Designing a minibinder against a pyrroline-5-carboxylate reductase domain

A tryptophan on a helix is the landmark of this site, with acidic side chains and the target's N-terminal tail nearby. The target is an Albibacterium protein containing a pyrroline-5-carboxylate reductase catalytic N-terminal domain. All structures and binding effects here are computed predictions, and none has been measured.

Target sequence: MAVKQTIAFIGAADELYTVLVKKLAQANYPLLFISNDGYRYQQLTDQIKSDIPNADIETTDCAKEACWEADIIALFDNTTLEKELIERISAVATQKIVICISTSDNHNLSSIQTKDLQSMLPNSKVIQVFHDISGLELLVSGADQEAIELVSEIFENAGFIITEKV

Starting minibinder, 70 residues: SKRRRANDGGYPFAARVEEDDGRVDAVVYAYNEDTGESLRVEIDDFPDSDDDDELARRLIAYVRANYIDQ

Co-folded model of the target and the binder:
């Protein structure tokens, strides 16, 4: 029984992303929620644990630094990326995979562009995960092929279908 | 899975443990606050212990001896 990768989520978990996060929890991936907005993450945690009482979820305050205990750092594309946040992520994300999760239904004008995120985190392996919210289909893209394969394996284990790896 | 955290010799550690049938699989994270270097070690089939604190201590000592202080 292999120990699963720890996934740390930074930023607000909007309802658009609840299905994706819940399926990772159902697949027994340990989740760390890192946010100044503890109320939103507590609501998400409560929703997940109502269906999955033994889900491995821990919430931590961003003021305690970005989580070096994570294998994967995940952002939602509607997260506001202030310089201070980027600097904190960069301090713990050298050579780590940073995924940016986007959905088909996000119309936010300030959505993160993966190309821009990679330039802000030049020492990280930035991977886009695009979720077609109508189903379980994902597109996984980025520059690092090993990172694409690892991220794809994680989401396949969680029950998603990887339709493209670019 | 259970997380146990410790600071050993100025080096923060975190261990996650999965127990199955008297055997332990673990991952240990360590972070060097002075250099910003991080370490991740997977450990398979580690001897279990009745004392969770003792198990964490042994895992951390193993990682320190084989991956940090070598």
């Amino acid at each position: 029984m292999a120990v699963k990768q720890t996934i740390a989520f930074i930023g607000a978990a909007d309802e658009l992303y609840t299905v994706l996060v819940k399926k990772l929890a159902q697949a027994n991936y340990p989740l760390l929620f890192i946010s100044n907005d503890g109320y939103r993450y507590q609501q998400l945690t409560d929703q997940i644990k109502s269906d999955i009482p033994n889900a491995d979820i821990e919430t931590t305050d961003c003021a305690k630094e970005a989580c070096w205990e994570a294998d994967i750092i995940a952002l939602f594309d509607n997260t506001t990326l202030e310089k201070e946040l980027i600097e904190r992520i960069s301090a713990v994300a050298t050579q780590k995979i940073v995924i940016c999760i986007s959905t088909s239904d996000n119309h936010n004008l300030s959505s993160i562009q993966t190309k821009d995120l990679q330039s802000m985190l030049p020492n990280s392996k930035v991977i886009q995960v695009f979720h077609d919210i109508s189903g379980l289909e994902l597109l996984v893209s980025g520059a690092d092929q090993e990172a694409i394969e690892l991220v794809s394996e994680i989401f396949e284990n969680a029950g998603f279908i990887i339709t493209e790896k670019v | 899975s259970k997380r146990r955290r410790a600071n050993d010799g100025g080096y923060p550690f975190a261990a996650r443990v999965e127990e199955d049938d008297g055997r332990v699989d673990a991952v240990v994270y360590a972070y060097n606050e002075d250099t910003g270097e991080s370490l991740r070690v997977e450990i398979d089939d580690f001897p279990d212990s009745d004392d969770d604190d003792e198990l964490a201590r042994r895992l951390i000592a193993y990682v320190r001896a084989n991956y940090i202080d070598q």

The binder presents a set of strands to the target. Its P12, A14, Y29 and Y31 lie against the tryptophan, target W68, while its R3, R5 and R40 form salt bridges with the acidic group of target D56, E58, E69 and D71. Each variant is built on the current lead, the best design so far, and compared with it.

Q: What does S1->A + F13->W do, at the binder's N-terminus and in strand 2?

A: It ranks worse. Binder S1 donates or accepts a hydrogen bond at target D56, and F13 only grazes target W68. The variant cannot be placed reliably, so its contacts are unknown and neither swap can be singled out.

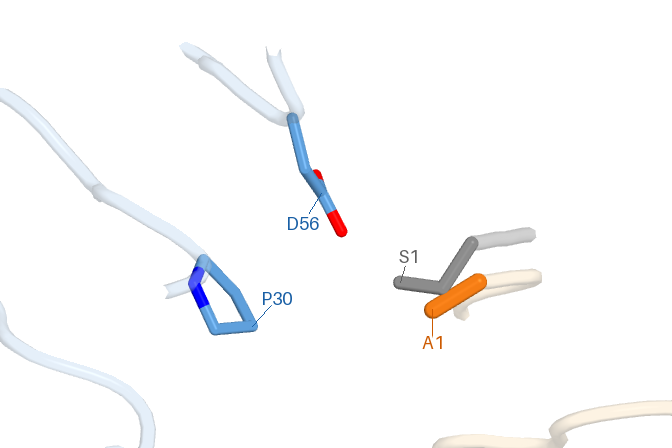
S1->A near target P30 and D56, with the old side chain gray, the new one orange and target residues blue. Here and below, any dashes link polar atoms that lie close in one sampled model; the text follows the consensus of the predictions, so the two can differ.

Q: What about lengthening an acid in strand 3, with D25->E?

A: The ranking is essentially unchanged. Binder D25 skims target M1, A2 and V3, and the longer glutamate rests against M1. That contact alone brings no evident gain, and the starting design remains the current lead.

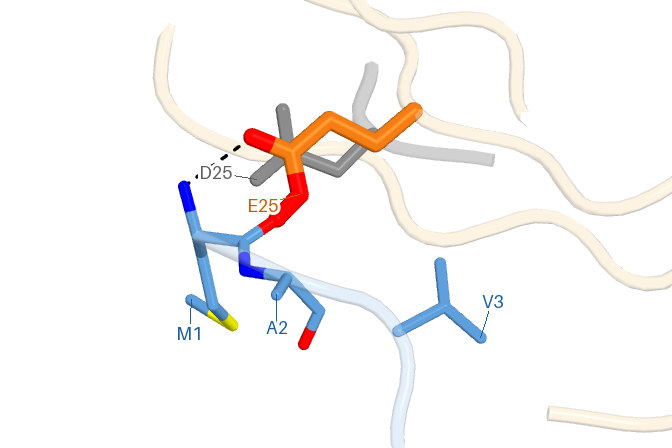
D25->E beside target M1, A2 and V3.

Q: What happens when Y29->F removes a hydroxyl from strand 3?

A: Binding is predicted to weaken. Binder Y29 lies against target W68, E69 and D71 and hydrogen bonds to D71. The variant has no dependable pose, but since only the hydroxyl differs, this position probably needs a polar group facing the acid.

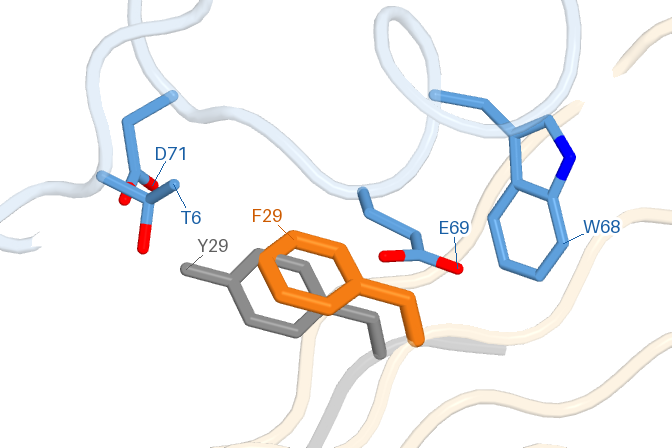
Y29->F among target T6, W68, E69 and D71.

Q: How does D25->E + Y29->K fare?

A: It ranks better and becomes the current lead. Binder K29 gives up the tyrosine's contact with target W68, but forms a salt bridge with D71 and a hydrogen bond to the backbone of E69. Binder E25 touches target M1 and hydrogen bonds to the backbone of A2. Elsewhere, binder R16 trades a hydrogen bond to the target K4 backbone for a salt bridge with D56, and binder E18 meets target A2. Since D25->E alone is neutral, the lysine likely drives the gain, perhaps with help from E25.

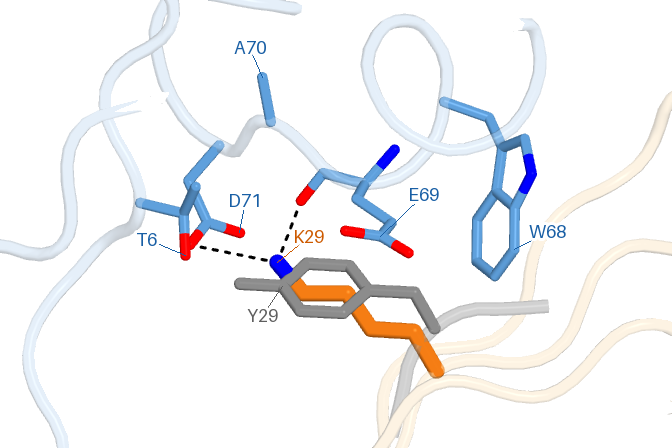
Y29->K among target T6, W68, E69, A70 and D71.

Q: What follows from R16->V + A26->L, in strands 2 and 3?

A: The pair is predicted to destabilize the complex. Valine keeps the arginine's contact with target P30 and adds V3, but cannot form its salt bridge with D56. Binder L26 hardly reaches the target, much like the alanine, while binder E18 and E42 lose contact with target A2 and M1. The missing charge pair is one plausible cause.

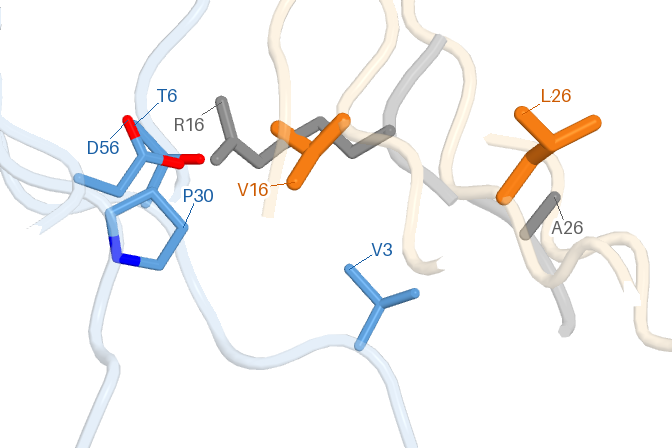
R16->V + A26->L near target V3, T6, P30 and D56.

Q: Suppose both charges are kept, with R16->K + K29->R?

A: This variant ranks worse. In the current lead, binder R16 pairs with target D56 and binder K29 with target D71. The new pose is too uncertain to read, though the result suggests that side-chain shape matters as well as charge at one or both positions.

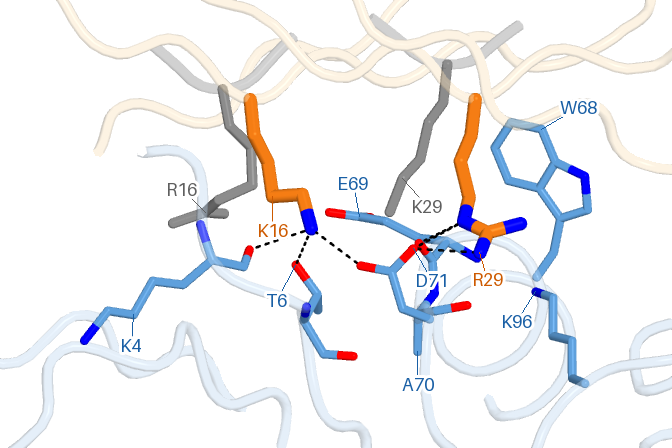
R16->K + K29->R with target K4, T6, W68, E69, D71 and K96.

Q: And E18->K + A26->F, in strands 2 and 3?

A: Predicted binding weakens sharply, and no trustworthy pose emerges. Binder E18 normally rests on target A2 and V3, while A26 sits at the fringe of the interface. The reversed charge, the bulky ring or both could disturb the fit around the target's tail.

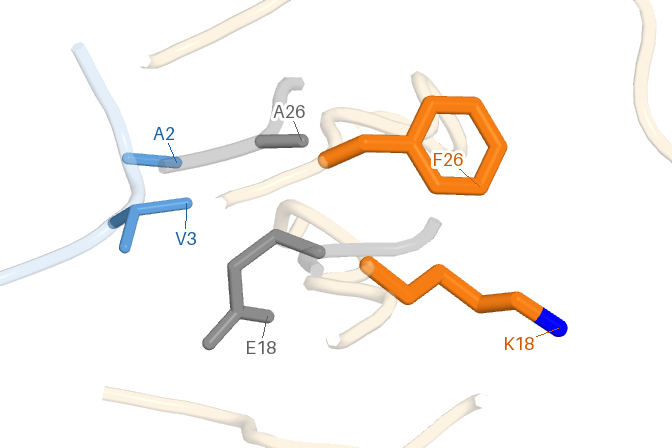
E18->K + A26->F laid onto the earlier design's pose, near target A2 and V3.

Q: What do two hydrophobic swaps do, P12->I + E25->L?

A: They rank worse. In strand 2, isoleucine touches target W68 as proline does. Leucine only brushes target M1 and V3, losing the glutamate's packing and its hydrogen bond to the A2 backbone. Binder R16 and K29 gain hydrogen bonds to the target backbone, but R16 loses its salt bridge, and binder E18 and E42 let go of the tail. A looser hold there may contribute.

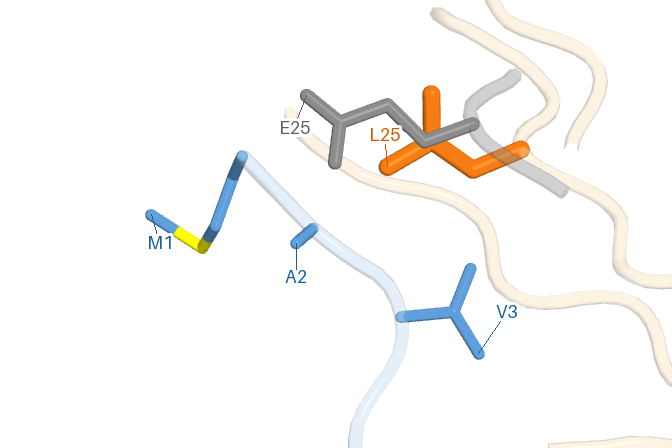
E25->L beside target M1, A2 and V3.

Q: How about the conservative pair V27->L + R40->K, in strands 3 and 4?

A: The complex is predicted to be less stable. Binder V27 sits against target V3, and binder R40 forms a salt bridge with target D71. Both swaps alter reach while keeping the chemistry, but without a reliable pose the cause stays open.

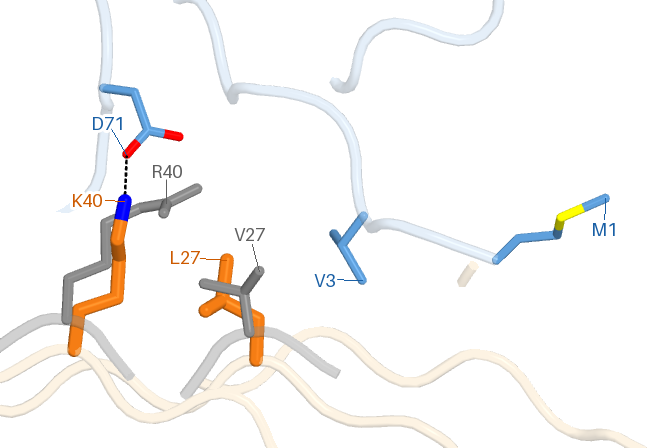
V27->L + R40->K near target M1, V3 and D71.

Q: What comes of R3->V, in the binder's opening loop?

A: It is predicted to strengthen binding and joins the current lead. Binder R3 forms salt bridges with target D56 and E58, whereas the valine scarcely touches E58 and E69. The contacts do not explain the gain. One possibility is that the arginine is redundant, since binder R16 and R5 already engage the same acids.

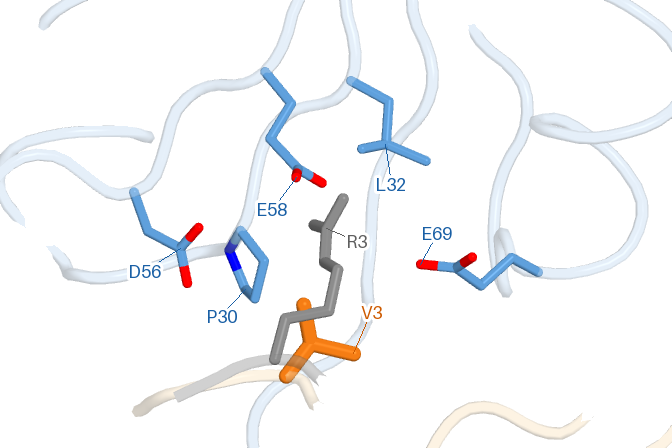
R3->V near target P30, L32, D56, E58 and E69.

Q: What does A26->P do in strand 3?

A: It ranks far worse, with no credible placement on the target. Binder A26 makes only glancing contact with target M1 and V3, so the damage is probably structural. Proline lacks a backbone amide hydrogen and restricts backbone angles, which could distort the strand carrying binder E25, V27 and K29.

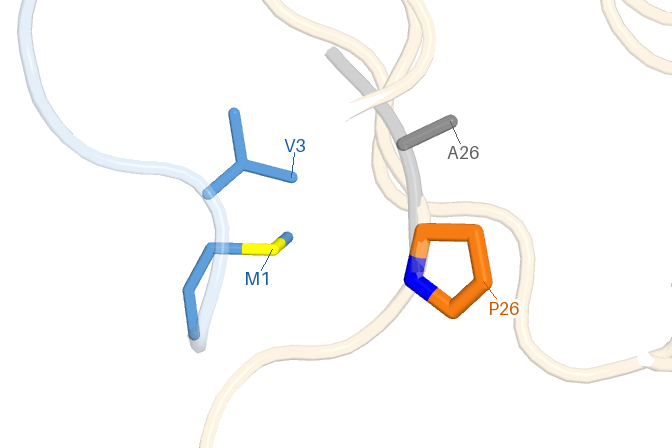
A26->P laid onto the earlier design's pose, near target M1 and V3.

Q: What about P12->N + S38->L, in strands 2 and 4?

A: This variant ranks better, and both swaps carry forward. Binder P12 by now only grazes target W68, and S38 has no consistent contact. Afterwards N12 lies against W68, L38 covers both W68 and target V92, and binder Y31 also reaches V92. Fuller burial of this hydrophobic patch is the likely benefit, though the share of each swap is unknown.

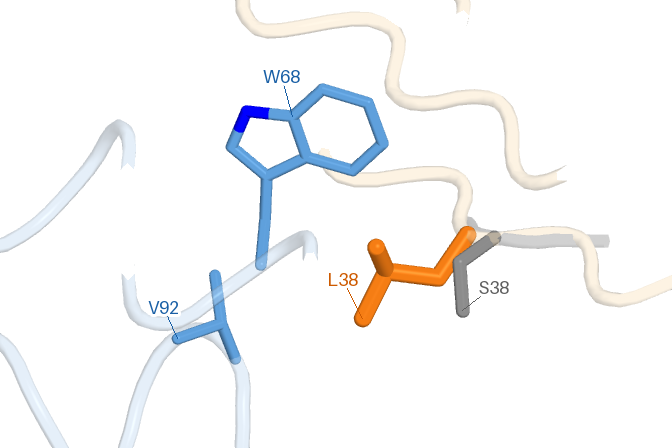
S38->L beside target W68 and V92.

Q: Where does R16->L + L38->F land?

A: It ranks worse than the current lead. Binder L16 keeps target P30 but loses the arginine's contact with target V3, its hydrogen bond to T6 and its salt bridge with D56. Binder F38 keeps target W68, yet both it and Y31 lose target V92. A new hydrogen bond from binder K29 to target T6 apparently cannot compensate.

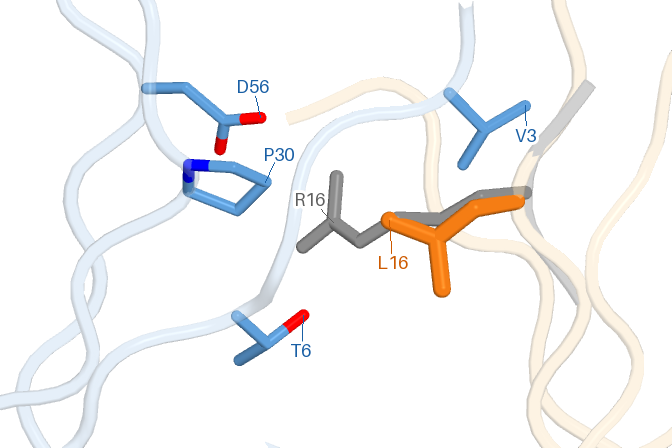
R16->L among target V3, T6, P30 and D56.

Q: What is the effect of F13->K + V27->A?

A: It is predicted to destabilize the complex greatly, and the new contacts cannot be assigned. Alanine would offer target V3 less surface than binder V27 does. Binder F13 hardly meets target W68, so its ring may instead support the binder's own fold. Either loss could be responsible.

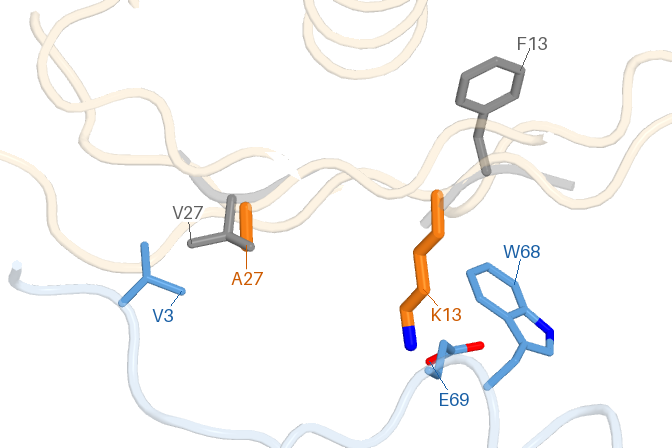
F13->K + V27->A laid onto the earlier design's pose, near target V3, W68 and E69.

Q: How does K29->R behave on its own?

A: Weaker binding is predicted. Arginine keeps the salt bridge with target D71 and lies against W68 and E69, but loses the lysine's hydrogen bond to the E69 backbone and brings its charge near target K96. Binder E25 and L38 also lose their packing against target M1 and W68, respectively. The slimmer lysine seems to fit this spot with less repulsion.

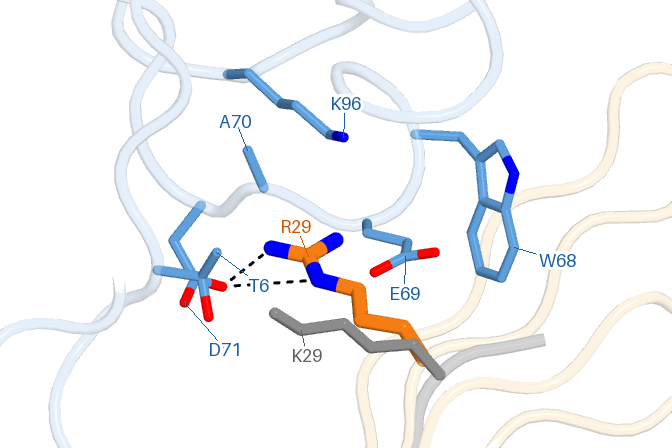
K29->R among target T6, W68, E69, A70, D71 and K96.

Q: What happens with F13->D + E25->R?

A: The variant ranks far worse, and its pose is unresolved. It replaces the glutamate that holds target M1 and the A2 backbone, and puts aspartate, a poor strand former, in place of a ring that only skims target W68. Every variant that alters binder F13 has lost ground, but always with a second swap present.

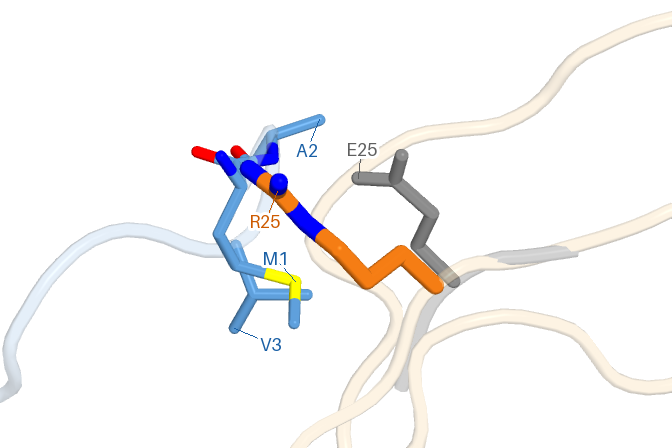
E25->R laid onto the earlier design's pose, near target M1, A2 and V3.

Q: And what of R5->N + E18->R, in strands 1 and 2?

A: Binding is predicted to weaken greatly. Binder R5 bridges target E58 and E69, while the short, neutral asparagine makes no lasting contact. Binder R18 hydrogen bonds to the target A2 backbone in place of the glutamate's packing on A2 and V3, and binder R16 gains a salt bridge with target E69. Losing R5 is a plausible cause, though the swaps are not separated.

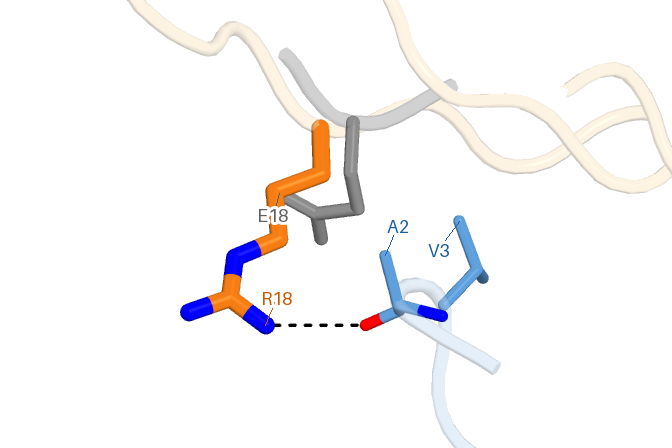
E18->R beside target A2 and V3.

The best design overall carries R3->V + P12->N + D25->E + Y29->K + S38->L. It ranks far better than the start, and its interface is predicted with confidence.

Final sequence: SKVRRANDGGYNFAARVEEDDGRVEAVVKAYNEDTGELLRVEIDDFPDSDDDDELARRLIAYVRANYIDQ

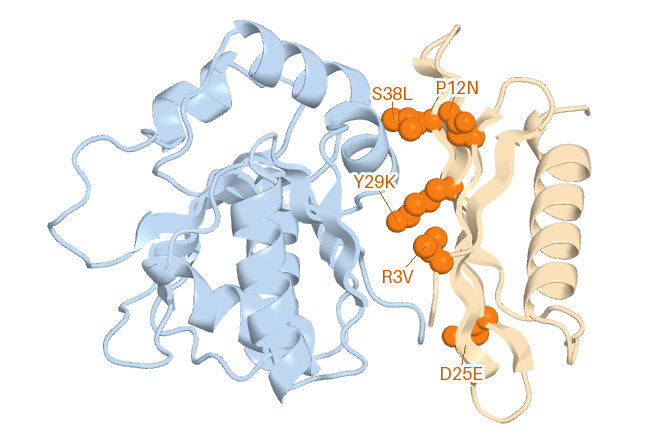
The final complex, with the target pale blue, the binder pale orange and side chains that differ from the start as orange spheres.

The predictions favor a binder that answers the target's acids with well-placed positive charges: R5 for target E58 and E69, R16 for target D56, and K29 and R40 for target D71. The evidence is clearest at binder position 29, where lysine is preferred to arginine and, alongside E25, to tyrosine. More salt bridges are not always better, since valine outranks arginine at binder position 3.

They also favor close packing around target W68, supplied by binder N12, a small A14, an aromatic Y31 and an aliphatic L38. The last two extend to target V92, and binder E33 pairs with target K64 nearby. The target's tail is held by binder glutamates 18, 25 and 42 and the compact, hydrophobic V27.

On the binder, the predictions argue against proline at 26 and against phenylalanine or arginine at 29. With less certainty, because the swaps come in pairs, they also discourage replacing R5, F13, R16 or V27, and reversing the charge of E18 or E25.